# Editing a nanobody against an ACT domain-containing protein

The target is an ACT domain-containing protein from Pseudomonadota. The nanobody's site lies mainly along its C-terminal helix and extends onto a neighboring strand and loops.

Target sequence: MPAISNLPTLLAAMAPVLRPGVFVFCEMPELDGPTLAELSPVVVVQEGEAVTVVVSQDVAVAHGLTFGPAMRMISLTVHSALEAVGLTAAFATALAEAGVGANVVAGSRHDHIFVPEHQAEEAMTALKALQARSRG

Starting nanobody: EVQLVESGGGVVQPGGSLRLSCAASGSISDDNIMAWYRQAPGKQRELVALINSGGVSFSADSVKGRFTISRVNAKDTVYLQMNSLRPEDTALYYCYMAVIYGEYEDDYWGQGTLVTVSS

Here is the predicted structure of the unmutated complex.
């Protein structure tokens, strides 16, 4: 499907999906090819002083990694254009109003949001309410 | 297929209270959301409140602190307790349900129940 950039259309068609699994953020001094293959991270960020990876908690435990709080991943299944204006502001505002910390990663097709595991239901409800407001 | 039947609308004075009910029947998955929308004359329909099957809820800013959504899953029934009613709350109130099947959902609407707030 073609990418959407119209904000009212994006909000009405936004379909948040709570992905299975528990994810954690890990900081590593470096990341080489063999380690990348072993960890199979869903996100890699090169920060200069270190590399951040987001991996399943099971993988982090199995590899003895130090990691932050347990997170759940929510994907917005609408195909959003990277140039779209306002989508991130809208859902981040909705999550903030619900008291949910949001860690956003934009993909080329979809946005992904990592939220604390204990707030996953609140996050999903806030995003569904945002979508529901735009359907009216 | 799901059917939604609203009740509890009526005429009240400003500052009064009403409790709306919506009973759902039919093929309802455990993964669903119930909500109340309202539509005032000449205005677009707007979300009032939403609640998931686990009881996590949201209310629009315009009604926060005055309206409370709740549900009883054993009866597939959602309620809207409306307190401190104002003339601007006058509207046709619709029950809504989204039944979720993985990445798919089906939407159902009730016929609406009228709430009139007038002195």
């Amino acid at each position: 499907m073609p990418a959407i950039s119209n904000l009212p259309t994006l909000l009405a068609a936004m379909a948040p999906v709570l992905r299975p699994g528990v994810f954690v953020f890990c900081e590593m001094p470096e990341l080489d090819g063999p380690t990348l293959a072993e960890l199979s991270p869903v996100v890699v960020v090169q920060e200069g002083e270190a590399v951040t990876v987001v991996v399943s908690q099971d993988v982090a435990v199995a590899h003895g990694l130090t990691f932050g709080p347990a997170m759940r991943m929510i994907s917005l299944t609408v195909h959003s254009a990277l140039e779209a204006v306002g989508l991130t502001a809208a859902f981040a505002t909705a999550l903030a109003e619900a008291g949910v910390g949001a860690n956003v990663v934009a993909g080329s097709r979809h946005d992904h949001i990592f939220v604390p595991e204990h707030q996953a239901e609140e996050a999903m409800t806030a995003l569904k309410a945002l979508q529901a407001r735009s359907r009216g | 297929e799901v059917q939604l039947v609203e009740s509890g609308g009526g005429v009240v004075q400003p500052g009064g209270s009403l409790r709306l009910s919506c009973a759902a029947s039919g093929s309802i998955s455990d993964d669903n959301i119930m909500a109340w929308y309202r539509q005032a004359p000449g205005k677009q329909r707007e979300l009032v409140a939403l609640i998931n099957s686990g009881g996590v809820s949201f209310s629009a800013d315009s009604v926060k602190g005055r309206f409370t959504i709740s549900r009883v899953n054993a009866k597939d029934t959602v309620y809207l307790q409306m307190n401190s009613l104002r003339p601007e709350d006058t509207a046709l109130y619709y029950c809504y349900m989204a039944v979720i099947y993985g990445e798919y959902e089906d939407d159902y609407w009730g016929q609406g129940t009228l709430v009139t707030v007038s002195s």

The target helix presents acidic E121 and E122, then T125, the small A129 and A132, and basic K128, R133 and R135. The nanobody meets it with framework residues and its binding loops, CDR1, CDR2 and CDR3. Numbering is sequential along each chain and follows no antibody scheme.

All structures and binding outcomes here are computed predictions, not measurements. Each variant is built on the running best, initially the starting nanobody, and compared with it.

## F58→L

This CDR2 edit scores level with the starting design, which stays the running best. Phenylalanine rests against target A129 and R133. The leucine variant cannot be placed reliably, so its contacts offer no explanation.

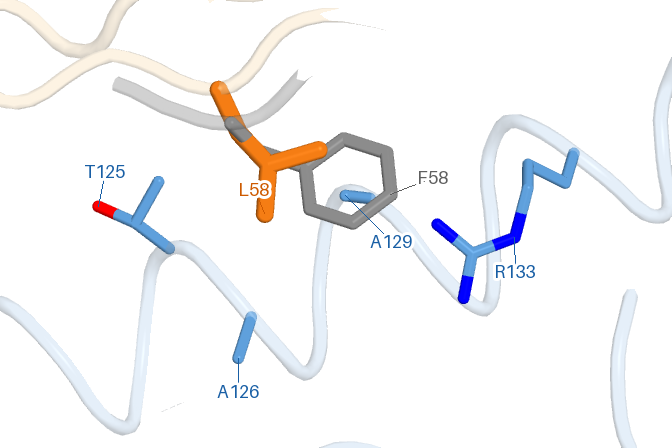
F58→L near target T125, A126, A129 and R133, with the old side chain gray, the new one orange and target residues blue. Only one of the repeated predictions is pictured each time, with dashes for its possible hydrogen bonds; the text counts only contacts that most of the models share.

## I100→Q

With I100→Q in CDR3, the variant scores above the running best and replaces it. Isoleucine only grazes target K128, whereas glutamine forms a hydrogen bond to it. The gain plausibly comes from offering the lysine's charged tip an amide oxygen in place of hydrocarbon.

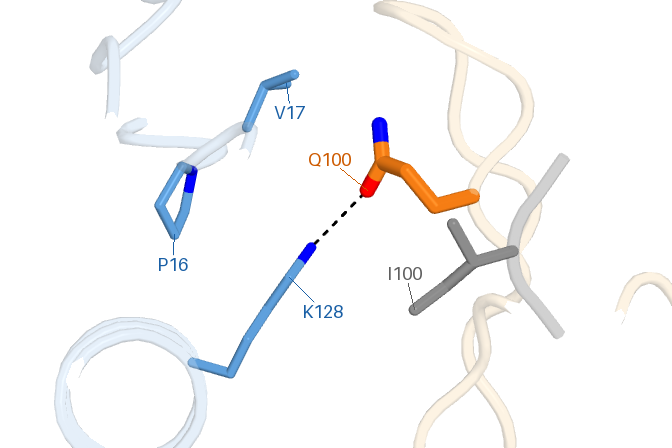
I100→Q beside target P16, V17 and K128.

## Y96→Q

Y96→Q, at the base of CDR3, scores below the running best and is dropped. Tyrosine only brushes target R135 in the current model, and the glutamine variant has no dependable pose. The ring may help support the loop, but the contacts do not explain the loss.

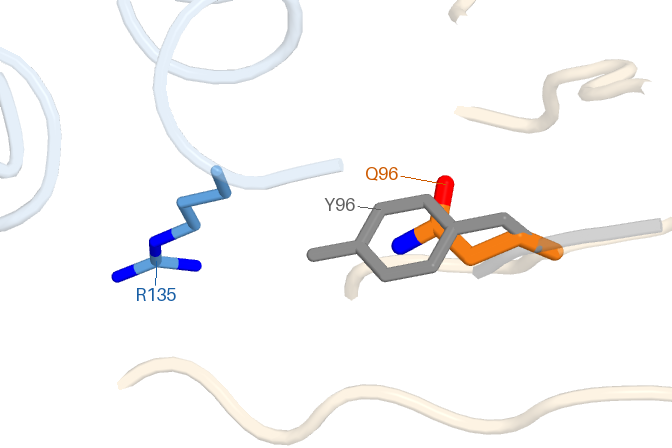
Y96→Q beside target R135.

## E105→D

The CDR3 edit E105→D scores below the running best, so glutamate stays. It forms salt bridges with target K128 and R135, while aspartate keeps only the bridge to R135. The charge is unchanged, which suggests that a side chain shorter by one carbon lacks the reach to serve both partners.

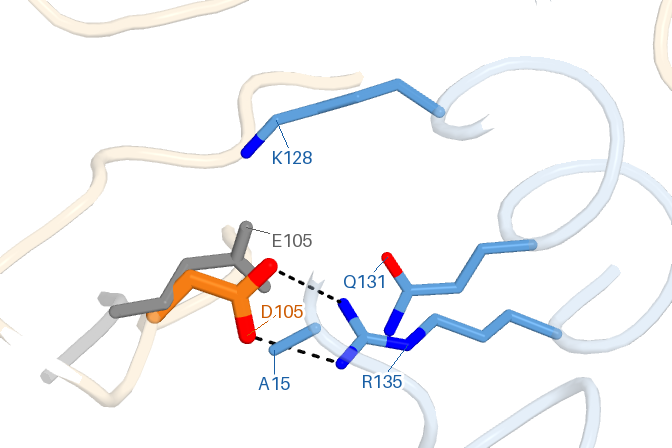
E105→D among target A15, K128, Q131 and R135.

## L50→S + S57→V

Together these CDR2 edits score far below the running best and are discarded. Beforehand, L50 lies against target A129 and S57 skims target T125; afterward, the binder's placement is uncertain. Losing leucine's nonpolar cover over the alanine could be costly, though the valine may also contribute.

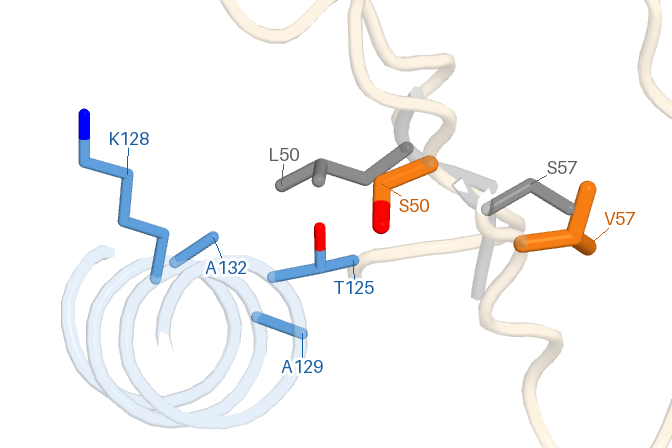
L50→S + S57→V near target T125, K128, A129 and A132.

## N52→L

N52→L in CDR2 scores about even with the running best and is not kept. Asparagine's hydrogen bond to target T125 gives way to packing against M124 and T125. Elsewhere, binder Y96 settles against target R135, binder Q100 meets target V17, and binder E105 hydrogen-bonds to target Q131. These gains may simply offset the lost bond.

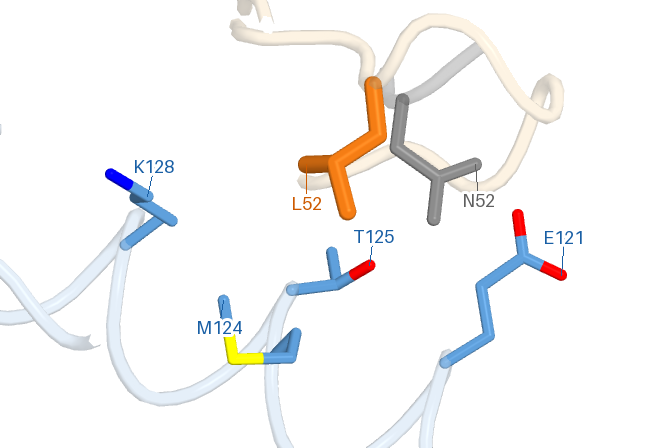
N52→L with target E121, M124, T125 and K128.

## F58→L with Q100 in place

On the design carrying Q100, F58→L again scores level, and phenylalanine remains. This time leucine can be placed: it touches target T125, A126 and A129, where the ring covers A129 and R133. One patch of packing seems to be traded for another of similar worth.

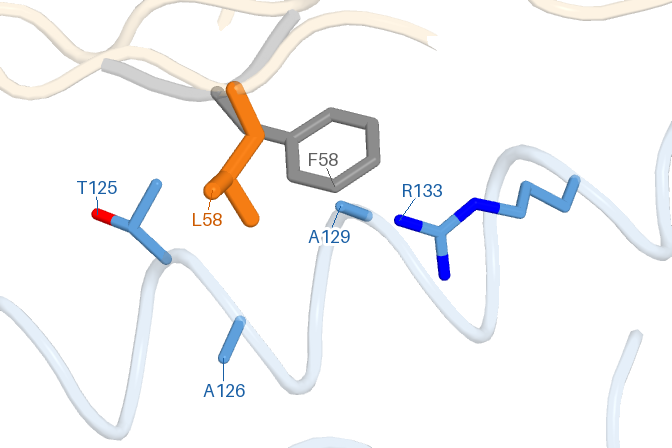
F58→L alongside target T125, A126, A129 and R133.

## F58→Y

Tyrosine at the same CDR2 position scores above the running best and is carried forward. The ring still lies against target A129 and R133, and the side chain now also hydrogen-bonds to R133. Unlike leucine, tyrosine adds a polar contact while preserving the original packing, which probably accounts for the gain.

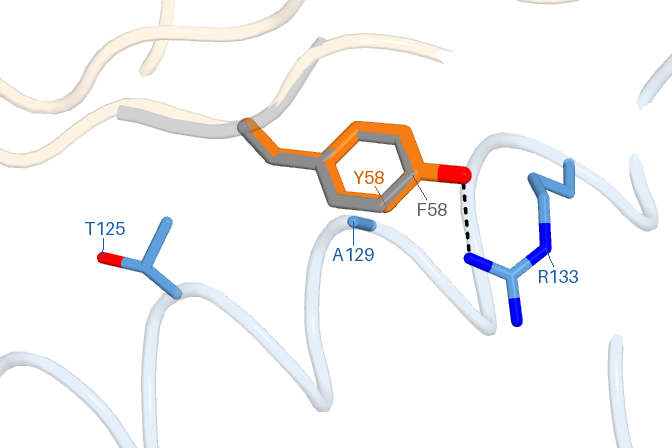
F58→Y with target T125, A129 and R133.

## V56→E

The variant with V56→E in CDR2 scores far below the running best and is set aside. Glutamate touches target E121, E122 and T125 just as valine does, but brings a negative charge close to E122. Repulsion at this acidic end of the helix is the likely cause, and new packing between binder L50 and target K128 does not make up for it.

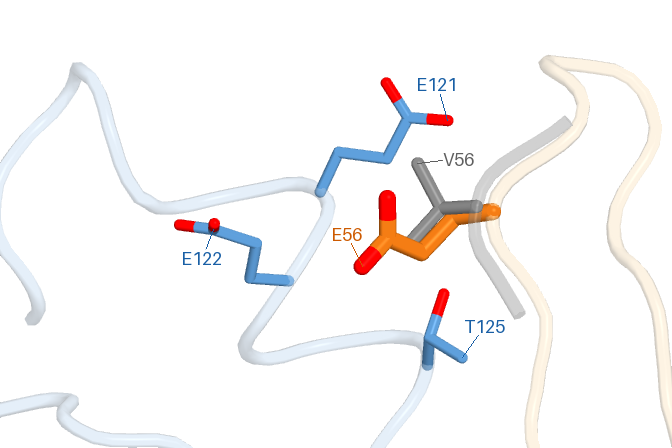
V56→E facing target E121, E122 and T125.

## L50→D + E105→D

This pairing of CDR2 and CDR3 edits scores far below the running best, and neither is kept. No reliable pose shows what becomes of L50's contact with target A129, or E105's bridges to target K128 and R135. E105→D is already unfavorable alone, and putting a charge against the nonpolar alanine may add to the cost.

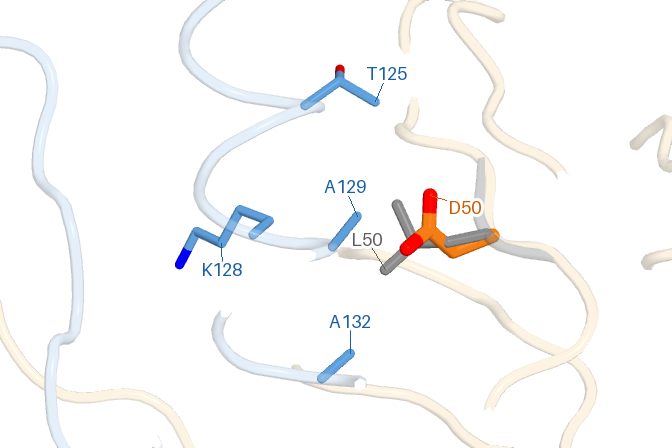
L50→D, with the variant laid onto the earlier design's pose, near target T125, K128, A129 and A132.

## S57→E + Y96→Q

Combining S57→E in CDR2 with Y96→Q in CDR3 scores far below the running best, which stands. Position 57 makes only glancing contact with target T125 either way. Y96 by now leans on target R135 and hydrogen-bonds to it, while glutamine finds no lasting partner.

Binder D107 gains a salt bridge to R135, but framework Y37 loses its packing and backbone hydrogen bond with target A132. The earlier Y96→Q result casts suspicion on that edit, without clearing S57→E.

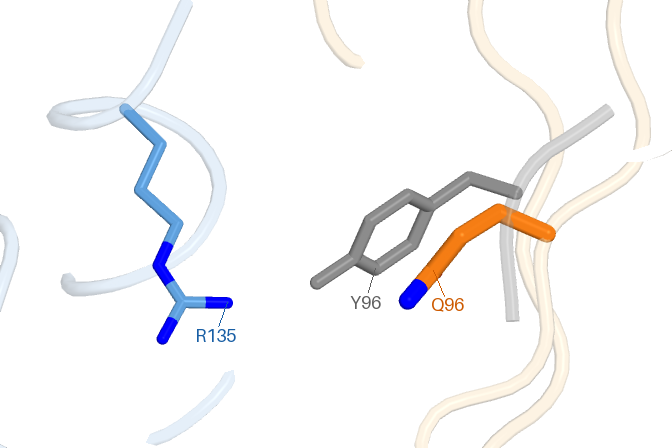
Y96→Q next to target R135.

## I33→E

In CDR1, I33→E scores below the running best and is dropped. Glutamate packs against target K128, which isoleucine scarcely reaches, yet no salt bridge forms. Partly burying a carboxylate without pairing its charge may cost more than the closer contact returns.

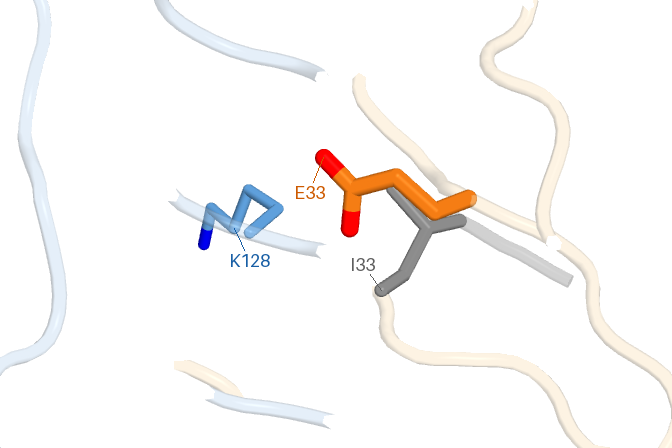
I33→E beside target K128.

## A98→L + E103→D

These CDR3 edits together score above the running best, and both are adopted. Alanine lightly touches target R135, and leucine extends that loose contact to K128 and Q131. Aspartate retains glutamate's salt bridge to target R19 and its packing against T77.

Nearby, binder E105 gains packing with target A15 and a hydrogen bond to Q131, and binder D107 pairs with target R135. The loop as a whole may sit better, though neither edit can be credited alone.

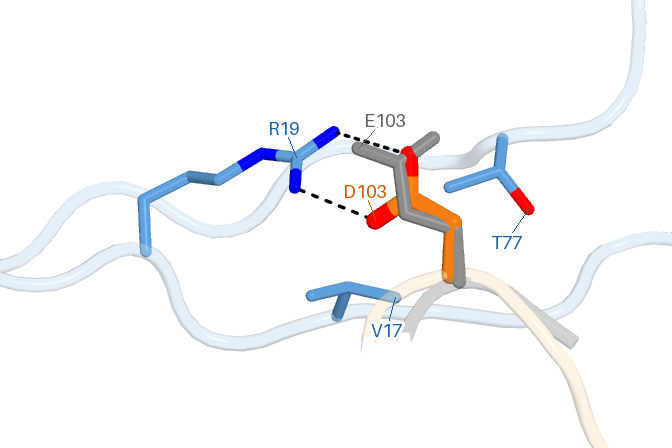
E103→D with target V17, R19 and T77.

## I33→F

Phenylalanine at CDR1 position 33 scores above the running best and is retained. Isoleucine now rests on target K128, and the larger ring spans T125 as well, although binder N52 loses its hydrogen bond to T125. Taken with the glutamate result, this suggests that the position favors broad nonpolar contact with the threonine and the lysine's hydrocarbon stem.

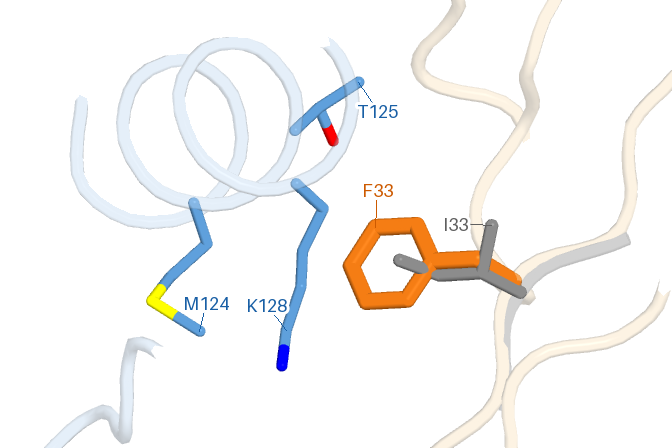
I33→F near target M124, T125 and K128.

## D107→W

D107→W in CDR3 scores on a par with the running best, so aspartate stays. A salt bridge to target R135 becomes packing against the same residue. Arginine can partner either a carboxylate or an aromatic ring, and here they appear roughly interchangeable.

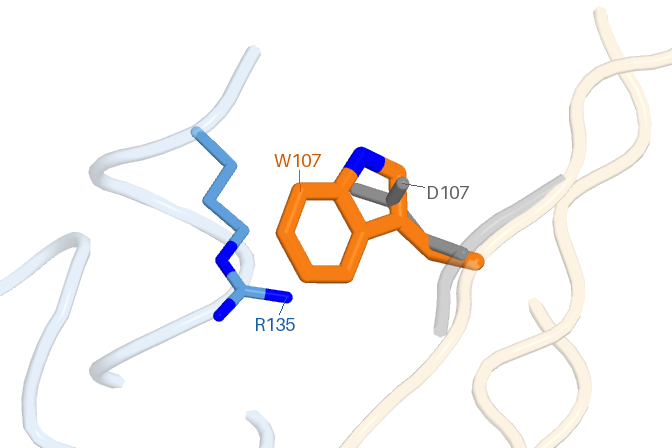
D107→W beside target R135.

## E105→I

With E105→I in CDR3, the variant scores far below the running best and is discarded. Isoleucine touches target A15 and R135, but cannot make glutamate's salt bridges to K128 and R135 or its hydrogen bond to Q131.

The losses spread: binder L47 and Y58 stop packing against target A132 and R133, respectively, and binder D103 loses its bridge to target R19. E105 therefore seems to help hold the wider interface in position.

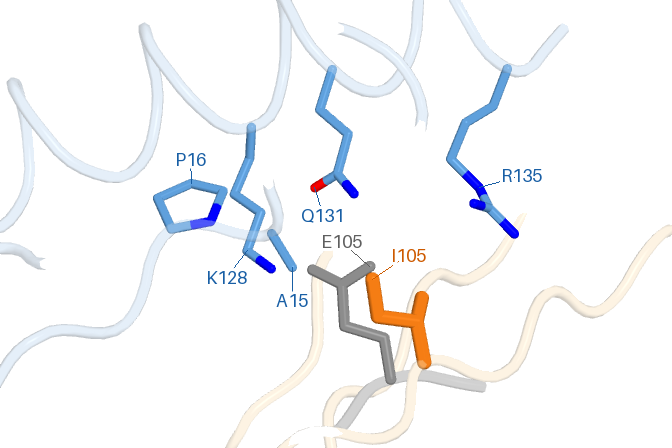
E105→I among target A15, P16, K128, Q131 and R135.

## V56→I

The CDR2 edit V56→I scores level with the running best and is not taken up. Isoleucine covers target E121, E122 and T125 as valine does, and binder N52 regains its hydrogen bond to T125. A little extra bulk is tolerated, which supports charge as the trouble with glutamate here.

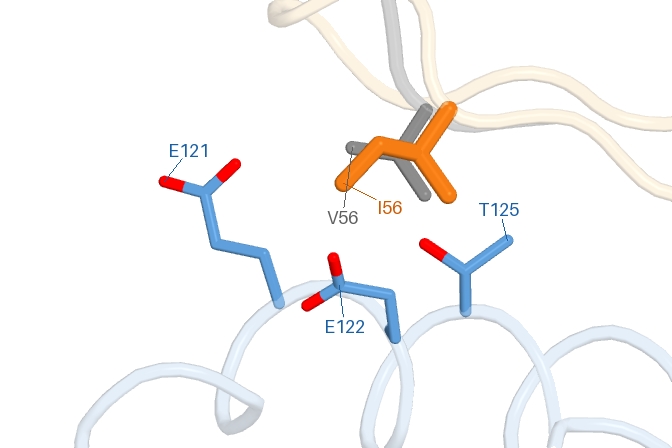
V56→I facing target E121, E122 and T125.

## The final design

The overall best carries I33→F + F58→Y + A98→L + I100→Q + E103→D. It scores far above the starting nanobody, and its interface is predicted with confidence.

Final nanobody: EVQLVESGGGVVQPGGSLRLSCAASGSISDDNFMAWYRQAPGKQRELVALINSGGVSYSADSVKGRFTISRVNAKDTVYLQMNSLRPEDTALYYCYMLVQYGDYEDDYWGQGTLVTVSS

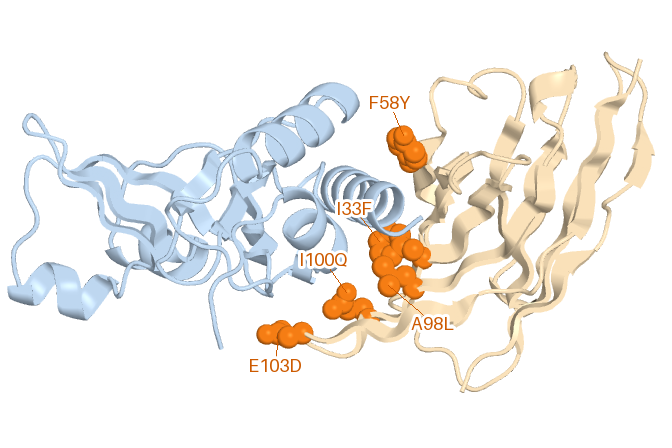
The whole final complex, with the target pale blue, the binder pale orange and side chains that differ from the start as orange spheres.

## What this target wants from a binder

The predictions favor a CDR3 that meets the target's basic residues with well-placed acidic and polar groups. The clearest preference is glutamate at binder position 105, long enough to bridge target K128 and R135. Binder Q100 hydrogen-bonds to K128 and binder Y96 to R135. Binder L98 and D103 are favored as a pair, with leucine packing against K128 in the final model and aspartate bridging to target R19.

Along the helix, the models favor uncharged packing: phenylalanine at binder position 33 over target T125 and K128, tyrosine at 58 against target A129 and R133, and valine or isoleucine at 56. The unedited framework residues Y37, R45 and L47 cover the target's C-terminal end. Binder positions 52 and 107 appear more flexible, each accepting packing in place of a polar contact.

The predictions disfavor shortening E105 or making it nonpolar, replacing Y96 with glutamine, and placing glutamate at 33 or 56. Small polar or acidic replacements for L50 also look risky, though they appear only alongside other edits. Even on this largely basic site, negative charge seems to help only where it can pair with a positive partner.